User: Which surface of the target does this binder cover? The target is a DUF3809 domain-containing protein from Deinococcus, and the design is a 64-residue minibinder.

Target: MILDARQSFTLAYPGPYAQSLAFVQDPAVALAQVRFLRGLQADAQGVRGELVVTVPILGEVDLPFVSRLQLTADGAALVPQQLAGERAWVEVSGQARAGEDGTLHFDFEFRAHLAVPEAEGWGGAAFEKMVGAAAGRTLERVARELPDSVARAIPAV

Starting binder: DLKRFSAAELLDAMAIDYMKINREFERKLKKAIKEGSKKKIKEAIEEWKKKMKEFFIKFGYIPQ

Structure prediction before any mutation:
Amino acid sequence: MILDARQSFTLAYPGPYAQSLAFVQDPAVALAQVRFLRGLQADAQGVRGELVVTVPILGEVDLPFVSRLQLTADGAALVPQQLAGERAWVEVSGQARAGEDGTLHFDFEFRAHLAVPEAEGWGGAAFEKMVGAAAGRTLERVARELPDSVARAIPAV
Amino acid sequence: DLKRFSAAELLDAMAIDYMKINREFERKLKKAIKEGSKKKIKEAIEEWKKKMKEFFIKFGYIPQ
Repeated sequence: MILDARQSFTLAYPGPYAQSLAFVQDPAVALAQVRFLRGLQADAQGVRGELVVTVPILGEVDLPFVSRLQLTADGAALVPQQLAGERAWVEVSGQARAGEDGTLHFDFEFRAHLAVPEAEGWGGAAFEKMVGAAAGRTLERVARELPDSVARAIPAV
Repeated sequence: DLKRFSAAELLDAMAIDYMKINREFERKLKKAIKEGSKKKIKEAIEEWKKKMKEFFIKFGYIPQ
């Protein structure tokens, strides 16, 4: 099962272009305030961690991810790496660009891979559809938090 | 204090509970039909509905 959520947004950066470019090229800074990303490890090679969602009554659920960092002339990209052997994991794709007009442009995609167990017997066929509907809504809810979460990392000056 | 799960652990727990609810329902329904009891048939269906509602609440899927 594969589920997708995408979020594109533009933010204002209140500093000079060089600082805005450094911001989008540094995921350790740009993503530091994104609460649903935990165990975040970011360096020149990329970003890894867990996408974490809260399931009511039950608790928190983790999806591991690994993405490579590619720097561009005006920004950066996150290129997801496949996690072979994981039953449940997420691809985190992203593009970020600094504009000379004081804007930042982001385009993120989350692609969850879920190896849903077979539920044999009466009603088993409906189980996978139910998981897909619930997980899809949860993934979209998490993606919608990105604009405010990234904005919180932008300097106030 | 919320417990933290891998997504794989959650999926396995959901599958186990879902199958258990449906197997219990099938067993009770077959017995009620063999006995010819309309009352026991109705009771099995209502118990299944209750258990399935509890399952959806437990795993965060709440019908609108």

Advisor: It covers a strand edge around target residues E60 to D62, a loop running through P117 and W122, and a largely nonpolar helix face bearing F127 and M130. A short binder strand pairs with that edge, while two binder helices cover the rest. Structures and outcomes alike are computed, with no experiment to confirm them. Each variant is built from the best design so far, called the reference, and compared with it.

User: Binder F5, in the strand, touches target L58 and forms backbone hydrogen bonds with E60 and D62. Binder A8, in the first helix, meets target R87. If F5Q/A8I were the only difference from the reference, would binding remain the same?

Advisor: No, it is predicted to decrease. The variant cannot be placed reliably on the target, so there are no contacts to explain the loss or separate the two mutations.

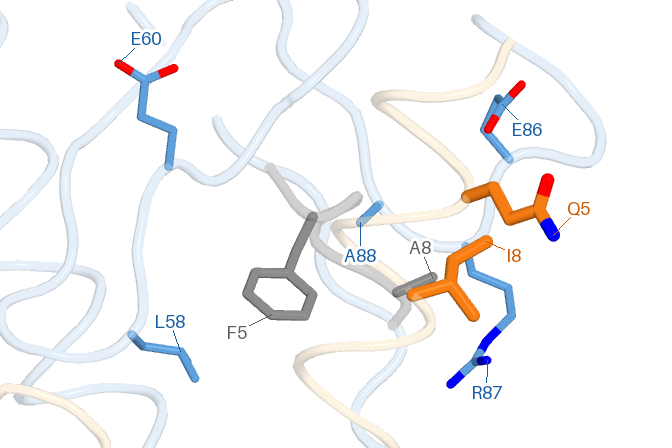
F5Q/A8I is overlaid on the reference pose near target L58, E60 and R87, with old side chains gray, new ones orange and target residues blue. In every panel, a dashed line is a polar contact in that particular model; some don't hold up in repeat predictions, and the text doesn't count them.

User: Binder S6 grazes target V61 and D62, while binder A7, starting the first helix, touches target L63 and bonds to the D62 backbone. With S6K/A7L, would binding get stronger?

Advisor: No, predicted binding stays about the same, and the reference stands. Binder K6 remains peripheral, while L7 keeps alanine's contacts and adds target V61, A88 and L114. There seems to be room for leucine, though the extra contact brings no evident gain.

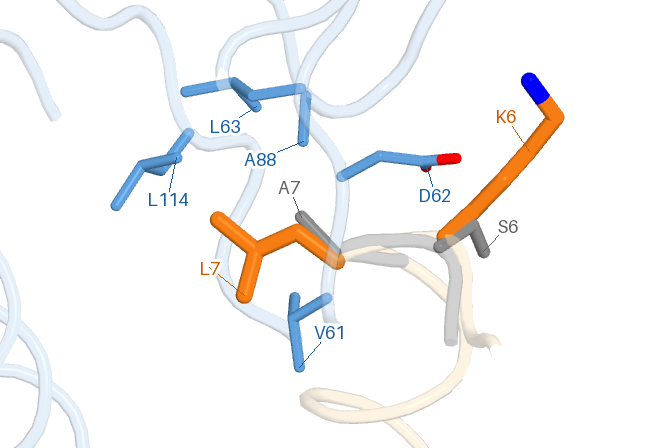
S6K/A7L is shown beside target V61, D62, L63, A88 and L114.

User: Binder R4, in the strand, forms salt bridges with target E50 and D62. Binder A15, in the first helix, rests against target P117 and F127. Is R4W/A15E a help, a hindrance or neither?

Advisor: A hindrance, by prediction, and no dependable binding arrangement emerges. Tryptophan cannot replace the salt bridges, and glutamate would bring charge to a nonpolar patch, so either could be responsible.

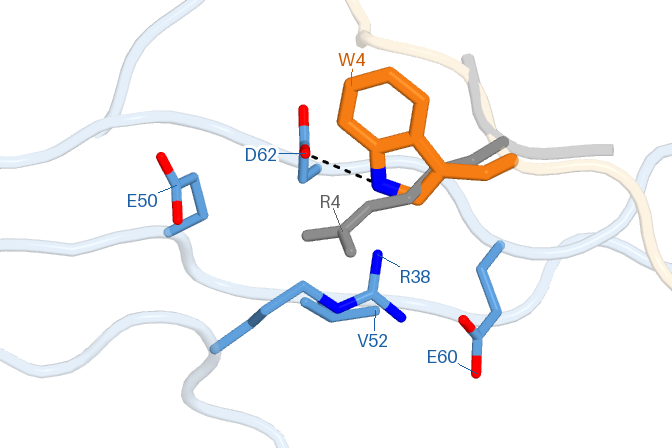
R4W is shown with target R38, E50, E60 and D62.

User: Binder A15 has those same neighbours, and binder F56, in the second helix, contacts target M130. Assess whether A15V/F56L damages binding.

Advisor: It doesn't; modelled binding improves, and this becomes the reference. Binder V15 keeps target P117 and F127 and adds A119, while binder L56 only brushes target M130. Elsewhere, binder Y18 and M19 gain target M130 and E120 respectively, and binder W48 loses target W122. Valine may fill the nonpolar patch better, though its contribution isn't isolated.

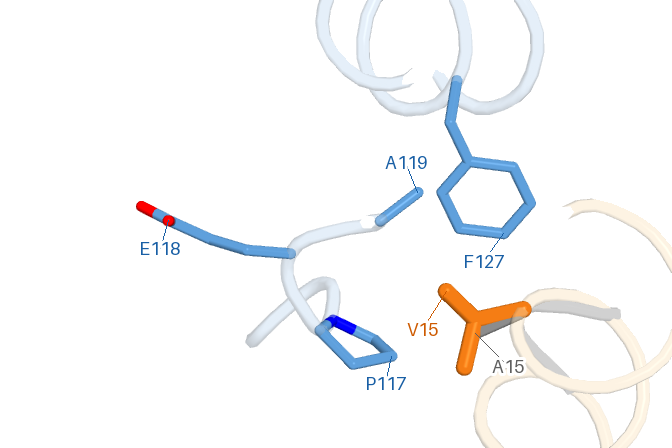
A15V is shown among target P117, A119 and F127.

User: Binder Y18, in the first helix, touches target A119, G123, F127 and M130 and hydrogen-bonds to the G123 backbone. Binder F59, in the second, meets target L58. Does Y18R/F59H leave binding intact?

Advisor: No, it is predicted to impair binding severely, and the binder's placement becomes uncertain. Both mutations put more polar side chains against nonpolar surfaces, which plausibly weakens two separate parts of the interface.

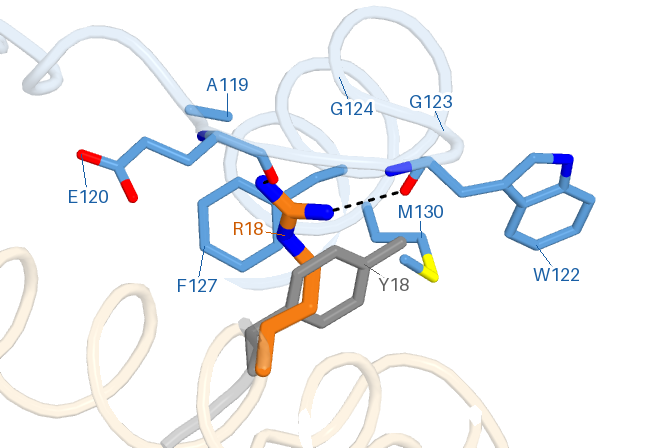
Y18R is shown near target A119, G123, F127 and M130.

User: Binder F5 lies against target L58, and binder V15 against target P117, A119 and F127. Does F5I/V15S compromise recognition of the target?

Advisor: Yes, predicted recognition is compromised. Binder I5 keeps the strand's backbone bonds but trades target L58 for V61. Binder S15 loses target A119, and binder L11 loses target P117 and V131. Small, polar serine may suit this patch poorly, although isoleucine could share the blame.

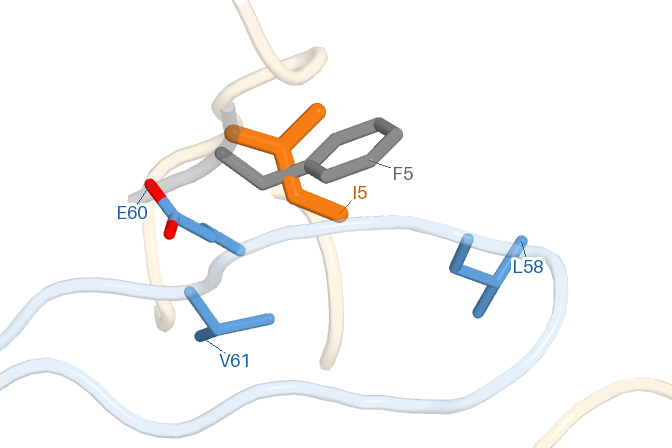
F5I is shown beside target L58, E60 and V61.

User: In the binder's first helix, L10 contacts target V61 and E26 contacts target W122. If L10Y/E26M were the only change, would binding remain the same?

Advisor: No, it is expected to increase, and both mutations join the reference. Binder Y10 spans target L58 and V61, while binder M26 lies against target W122. Binder W48 also regains W122, and binder Y61 gains target M130. A broader ring over the strand and an uncharged neighbour for the tryptophan could each help.

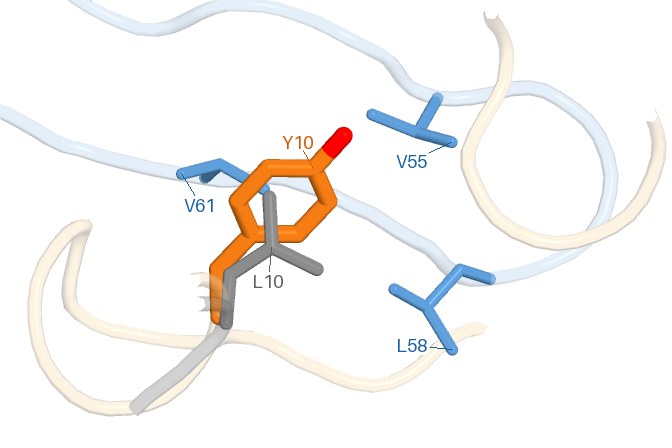
L10Y is shown with target V55, L58 and V61.

User: Along that helix, binder M14 touches target F127, and binder M26 touches target W122. If the binder carried M14F/M26V, would binding get stronger?

Advisor: No, it is predicted to weaken sharply. Binder F14 reaches target F127, M130 and V131, and binder V26 still meets W122. However, binder F55 loses target M130, and binder Y18 loses target A119. The rigid ring may displace its neighbours, or valine may suit the helix less well than methionine.

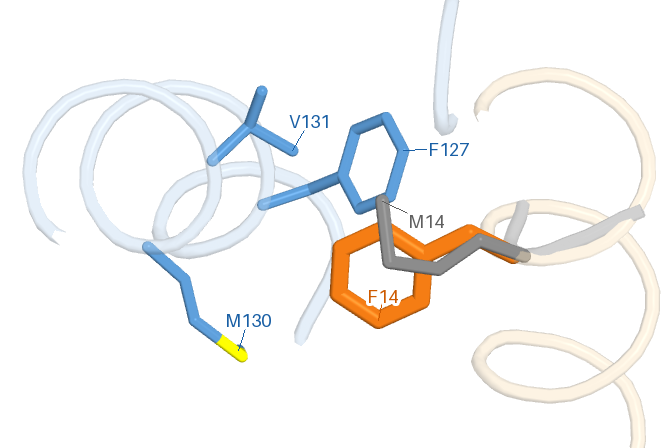
M14F is shown against target F127, M130 and V131.

User: Binder Y10 covers target L58 and V61, and binder Y18 sits against target A119, G123 and F127. What is your verdict on Y10Q/Y18V: help, hindrance or neither?

Advisor: A large predicted hindrance, with no trustworthy pose to inspect. Removing both rings probably sacrifices broad nonpolar contact, and valine's side chain cannot hydrogen-bond to target G123.

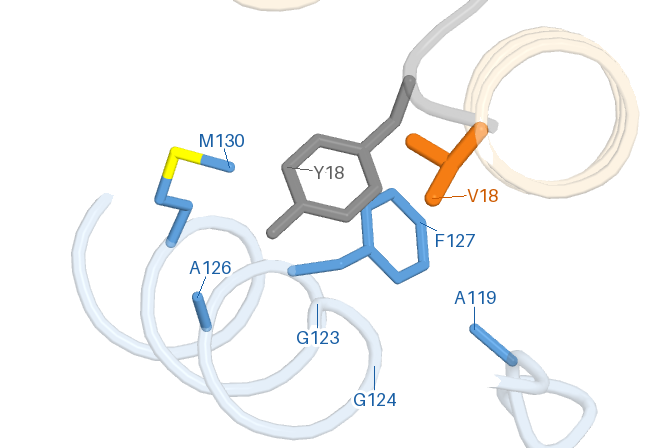
Y18V is shown near target A119, G123 and F127.

User: Binder R23, in the first helix, only skims target E120, while binder F55, in the second, leans on target M130. Assess whether R23P/F55M damages binding.

Advisor: It does; computed binding suffers greatly, and the new contacts cannot be assigned reliably. Proline lacks the backbone hydrogen that a helix needs, so it may distort the binder even from a peripheral position. Losing the F55 ring may also matter.

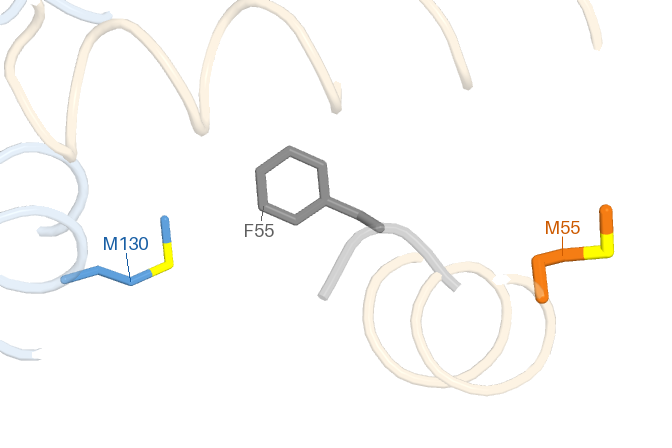
F55M is overlaid on the reference pose beside target M130.

User: Binder R4 pairs with target E50 and D62, though it also lies near the positive target R38. Binder A7 meets target D62 and L63. Does R4A/A7E leave binding intact?

Advisor: No, predicted binding is badly impaired, with no clear placement on the target. Removing the salt bridges while adding negative charge near target D62 is likely a poor match for this acidic edge.

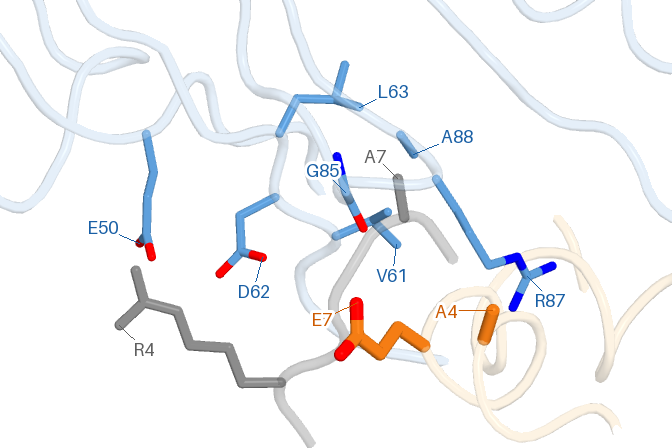
R4A/A7E is overlaid on the reference pose near target E50, D62, L63 and R87.

User: Binder F5 still touches target L58 and pairs with the strand edge. Binder Y61, in the closing loop, contacts target M130 and A134. Does F5Q/Y61I compromise recognition?

Advisor: No, modelled recognition improves, making this the reference. Binder Q5 gives up target L58 but keeps the backbone bonds to E60 and D62. Binder I61 retains target M130 and A134, and its backbone gains a hydrogen bond to target R137, which may contribute. Since glutamine is tolerated here, A8I becomes the likelier culprit in F5Q/A8I, although the surrounding sequence differs.

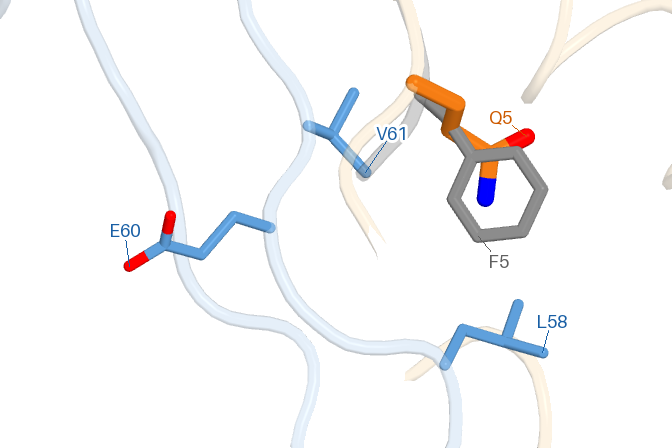
F5Q is shown beside target L58, E60 and V61.

User: Binder Y18 contacts target A119, G123 and F127, and binder W48, in the second helix, meets target W122. If Y18N/W48M were the only difference, would binding remain the same?

Advisor: No, it is predicted to fall steeply. Binder M48 still reaches target W122, but binder N18 merely grazes target A119 and E120, losing F127 and the G123 bond. Asparagine seems too short to span the target's loop and helix, though the smaller residue at 48 may add to the loss.

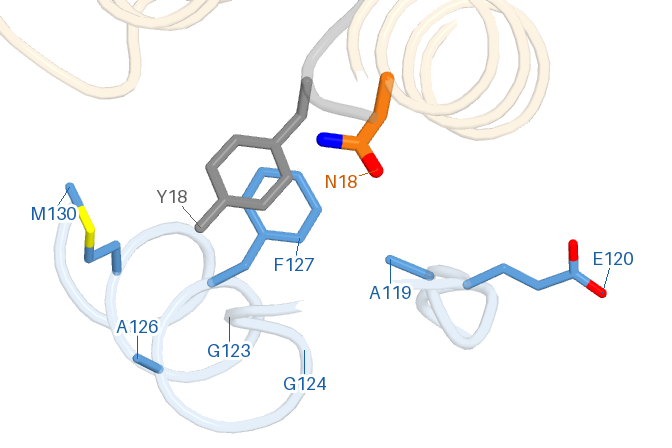
Y18N is shown with target A119, E120, G123 and F127.

User: Binder Q5 bonds through its backbone to target E60 and D62, and binder Y18 has the contacts just described. Would Q5I/Y18R make binding stronger?

Advisor: No, it is expected to weaken instead. Binder I5 preserves the strand pairing, and R18 touches target F127 while bonding to the backbones of E120 and W122. Binder L11 loses target P117 and V131, and binder V15 loses target A119. Arginine's new bonds may not make up for the altered packing, but isoleucine could also contribute.

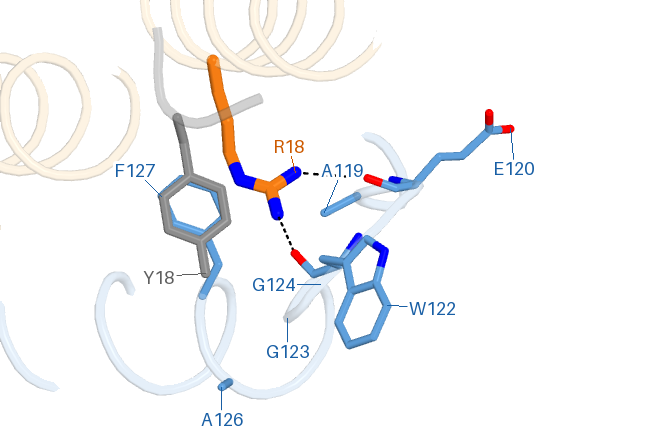
Y18R is shown among target E120, W122, G123 and F127.

User: Binder Q5 pairs with the target strand, and binder F59 rests on target L58. Is Q5I/F59H a help, a hindrance or neither?

Advisor: A hindrance in the prediction. Binder I5 keeps the backbone bonds and H59 still meets target L58, so the direct contacts don't explain it. Binder F55 does lose target M130, perhaps reflecting a shift of the second helix.

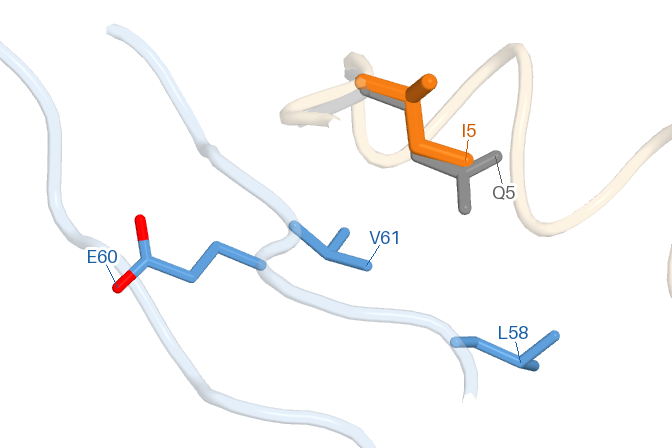
Q5I is shown next to target L58, E60 and V61.

User: Binder M26 and W48 both lie against target W122. Assess whether M26E/W48V damages binding.

Advisor: It does; predicted binding suffers heavily. Neither new residue keeps a consistent hold on the target. Binder E26 touches target W122 in earlier designs that have W48, so shortening residue 48 may remove support for the whole tryptophan site.

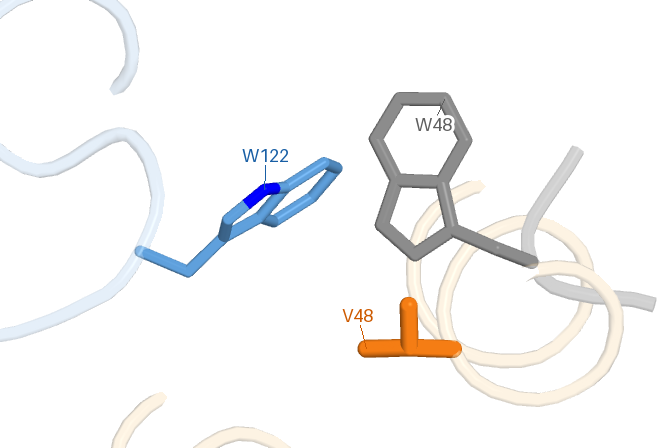
W48V is shown with target W122.

User: In the first helix, binder M19 contacts target A119 and E120, while binder N22 touches target W122 and hydrogen-bonds to its backbone. Does M19L/N22T leave binding intact?

Advisor: No, it impairs modelled binding. Binder L19 keeps only target A119, and binder T22 touches target W122 without the hydrogen bond. These side chains may lack the reach for the original interactions.

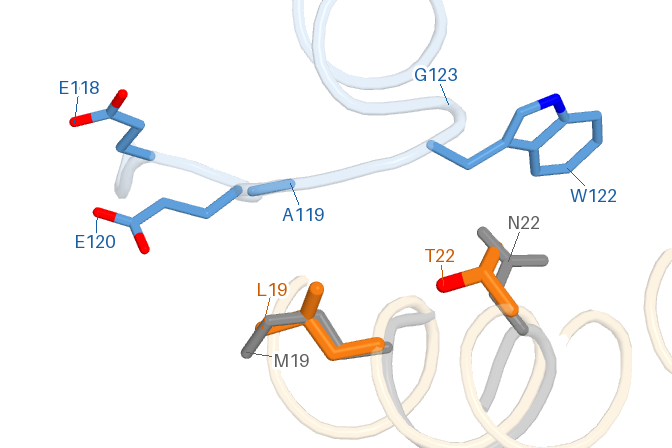
M19L/N22T is shown along target A119, E120 and W122.

User: Starting again from binder M19 and N22 on that target loop, does M19Y/N22L compromise recognition?

Advisor: Yes, predicted recognition is greatly compromised. Binder Y19 touches target A119 and bonds to the E120 backbone, while binder L22 meets target W122 without a hydrogen bond. Binder V15 and Y18 lose target A119, and binder F25 loses target W122. Both variants at these positions forfeit asparagine's bond, and bulky tyrosine may further disturb the loop's fit.

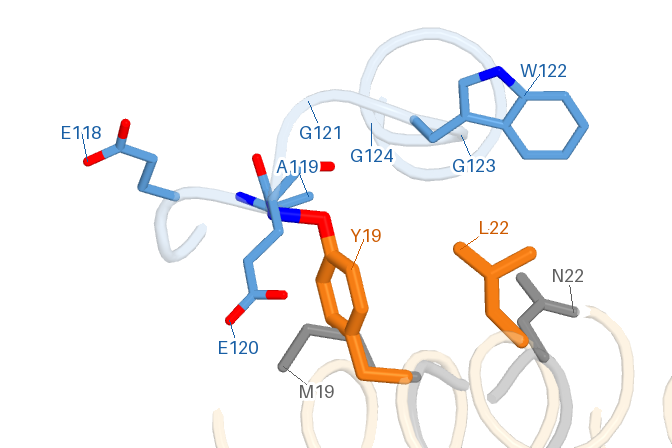
M19Y/N22L is shown along target A119, E120, G121 and W122.

User: Which design ranks best overall?

Advisor: The one carrying F5Q/L10Y/A15V/E26M/F56L/Y61I. It is predicted to bind far better than the start, and its interface is modelled with confidence.

Its sequence: DLKRQSAAEYLDAMVIDYMKINREFMRKLKKAIKEGSKKKIKEAIEEWKKKMKEFLIKFGIIPQ

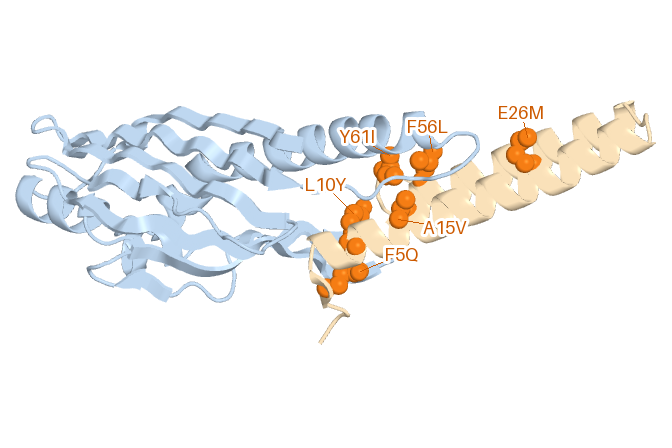
The final complex is shown with the target pale blue, the binder pale orange and side chains that differ from the start as orange spheres.

User: What does this target want from a binder?

Advisor: The mutations come in pairs, so preferences at single positions are inferences. At the strand edge, the predictions favor backbone pairing with target E60 and D62, and a positive binder R4 facing target E50 and D62. Binder position 5 accepts glutamine, and position 7 alanine or leucine. Aromatic binder Y10 and F59 cover target L58.

In the centre, they favor a compact nonpolar V15, a flexible M14 and a tyrosine at 18, all binder residues gathered around target F127. Target W122 is best served by nonpolar binder M26 and W48, with binder N22 bonding to its backbone. Binder F55 and I61 supply nonpolar cover for target M130.

The predictions argue against variants that add negative charge by the acidic edge, put polar residues at binder 15 or 59, or replace binder Y18 or N22. They also disfavor those with isoleucine at binder 5, a ring at 14, proline within the first helix, or smaller side chains around target W122.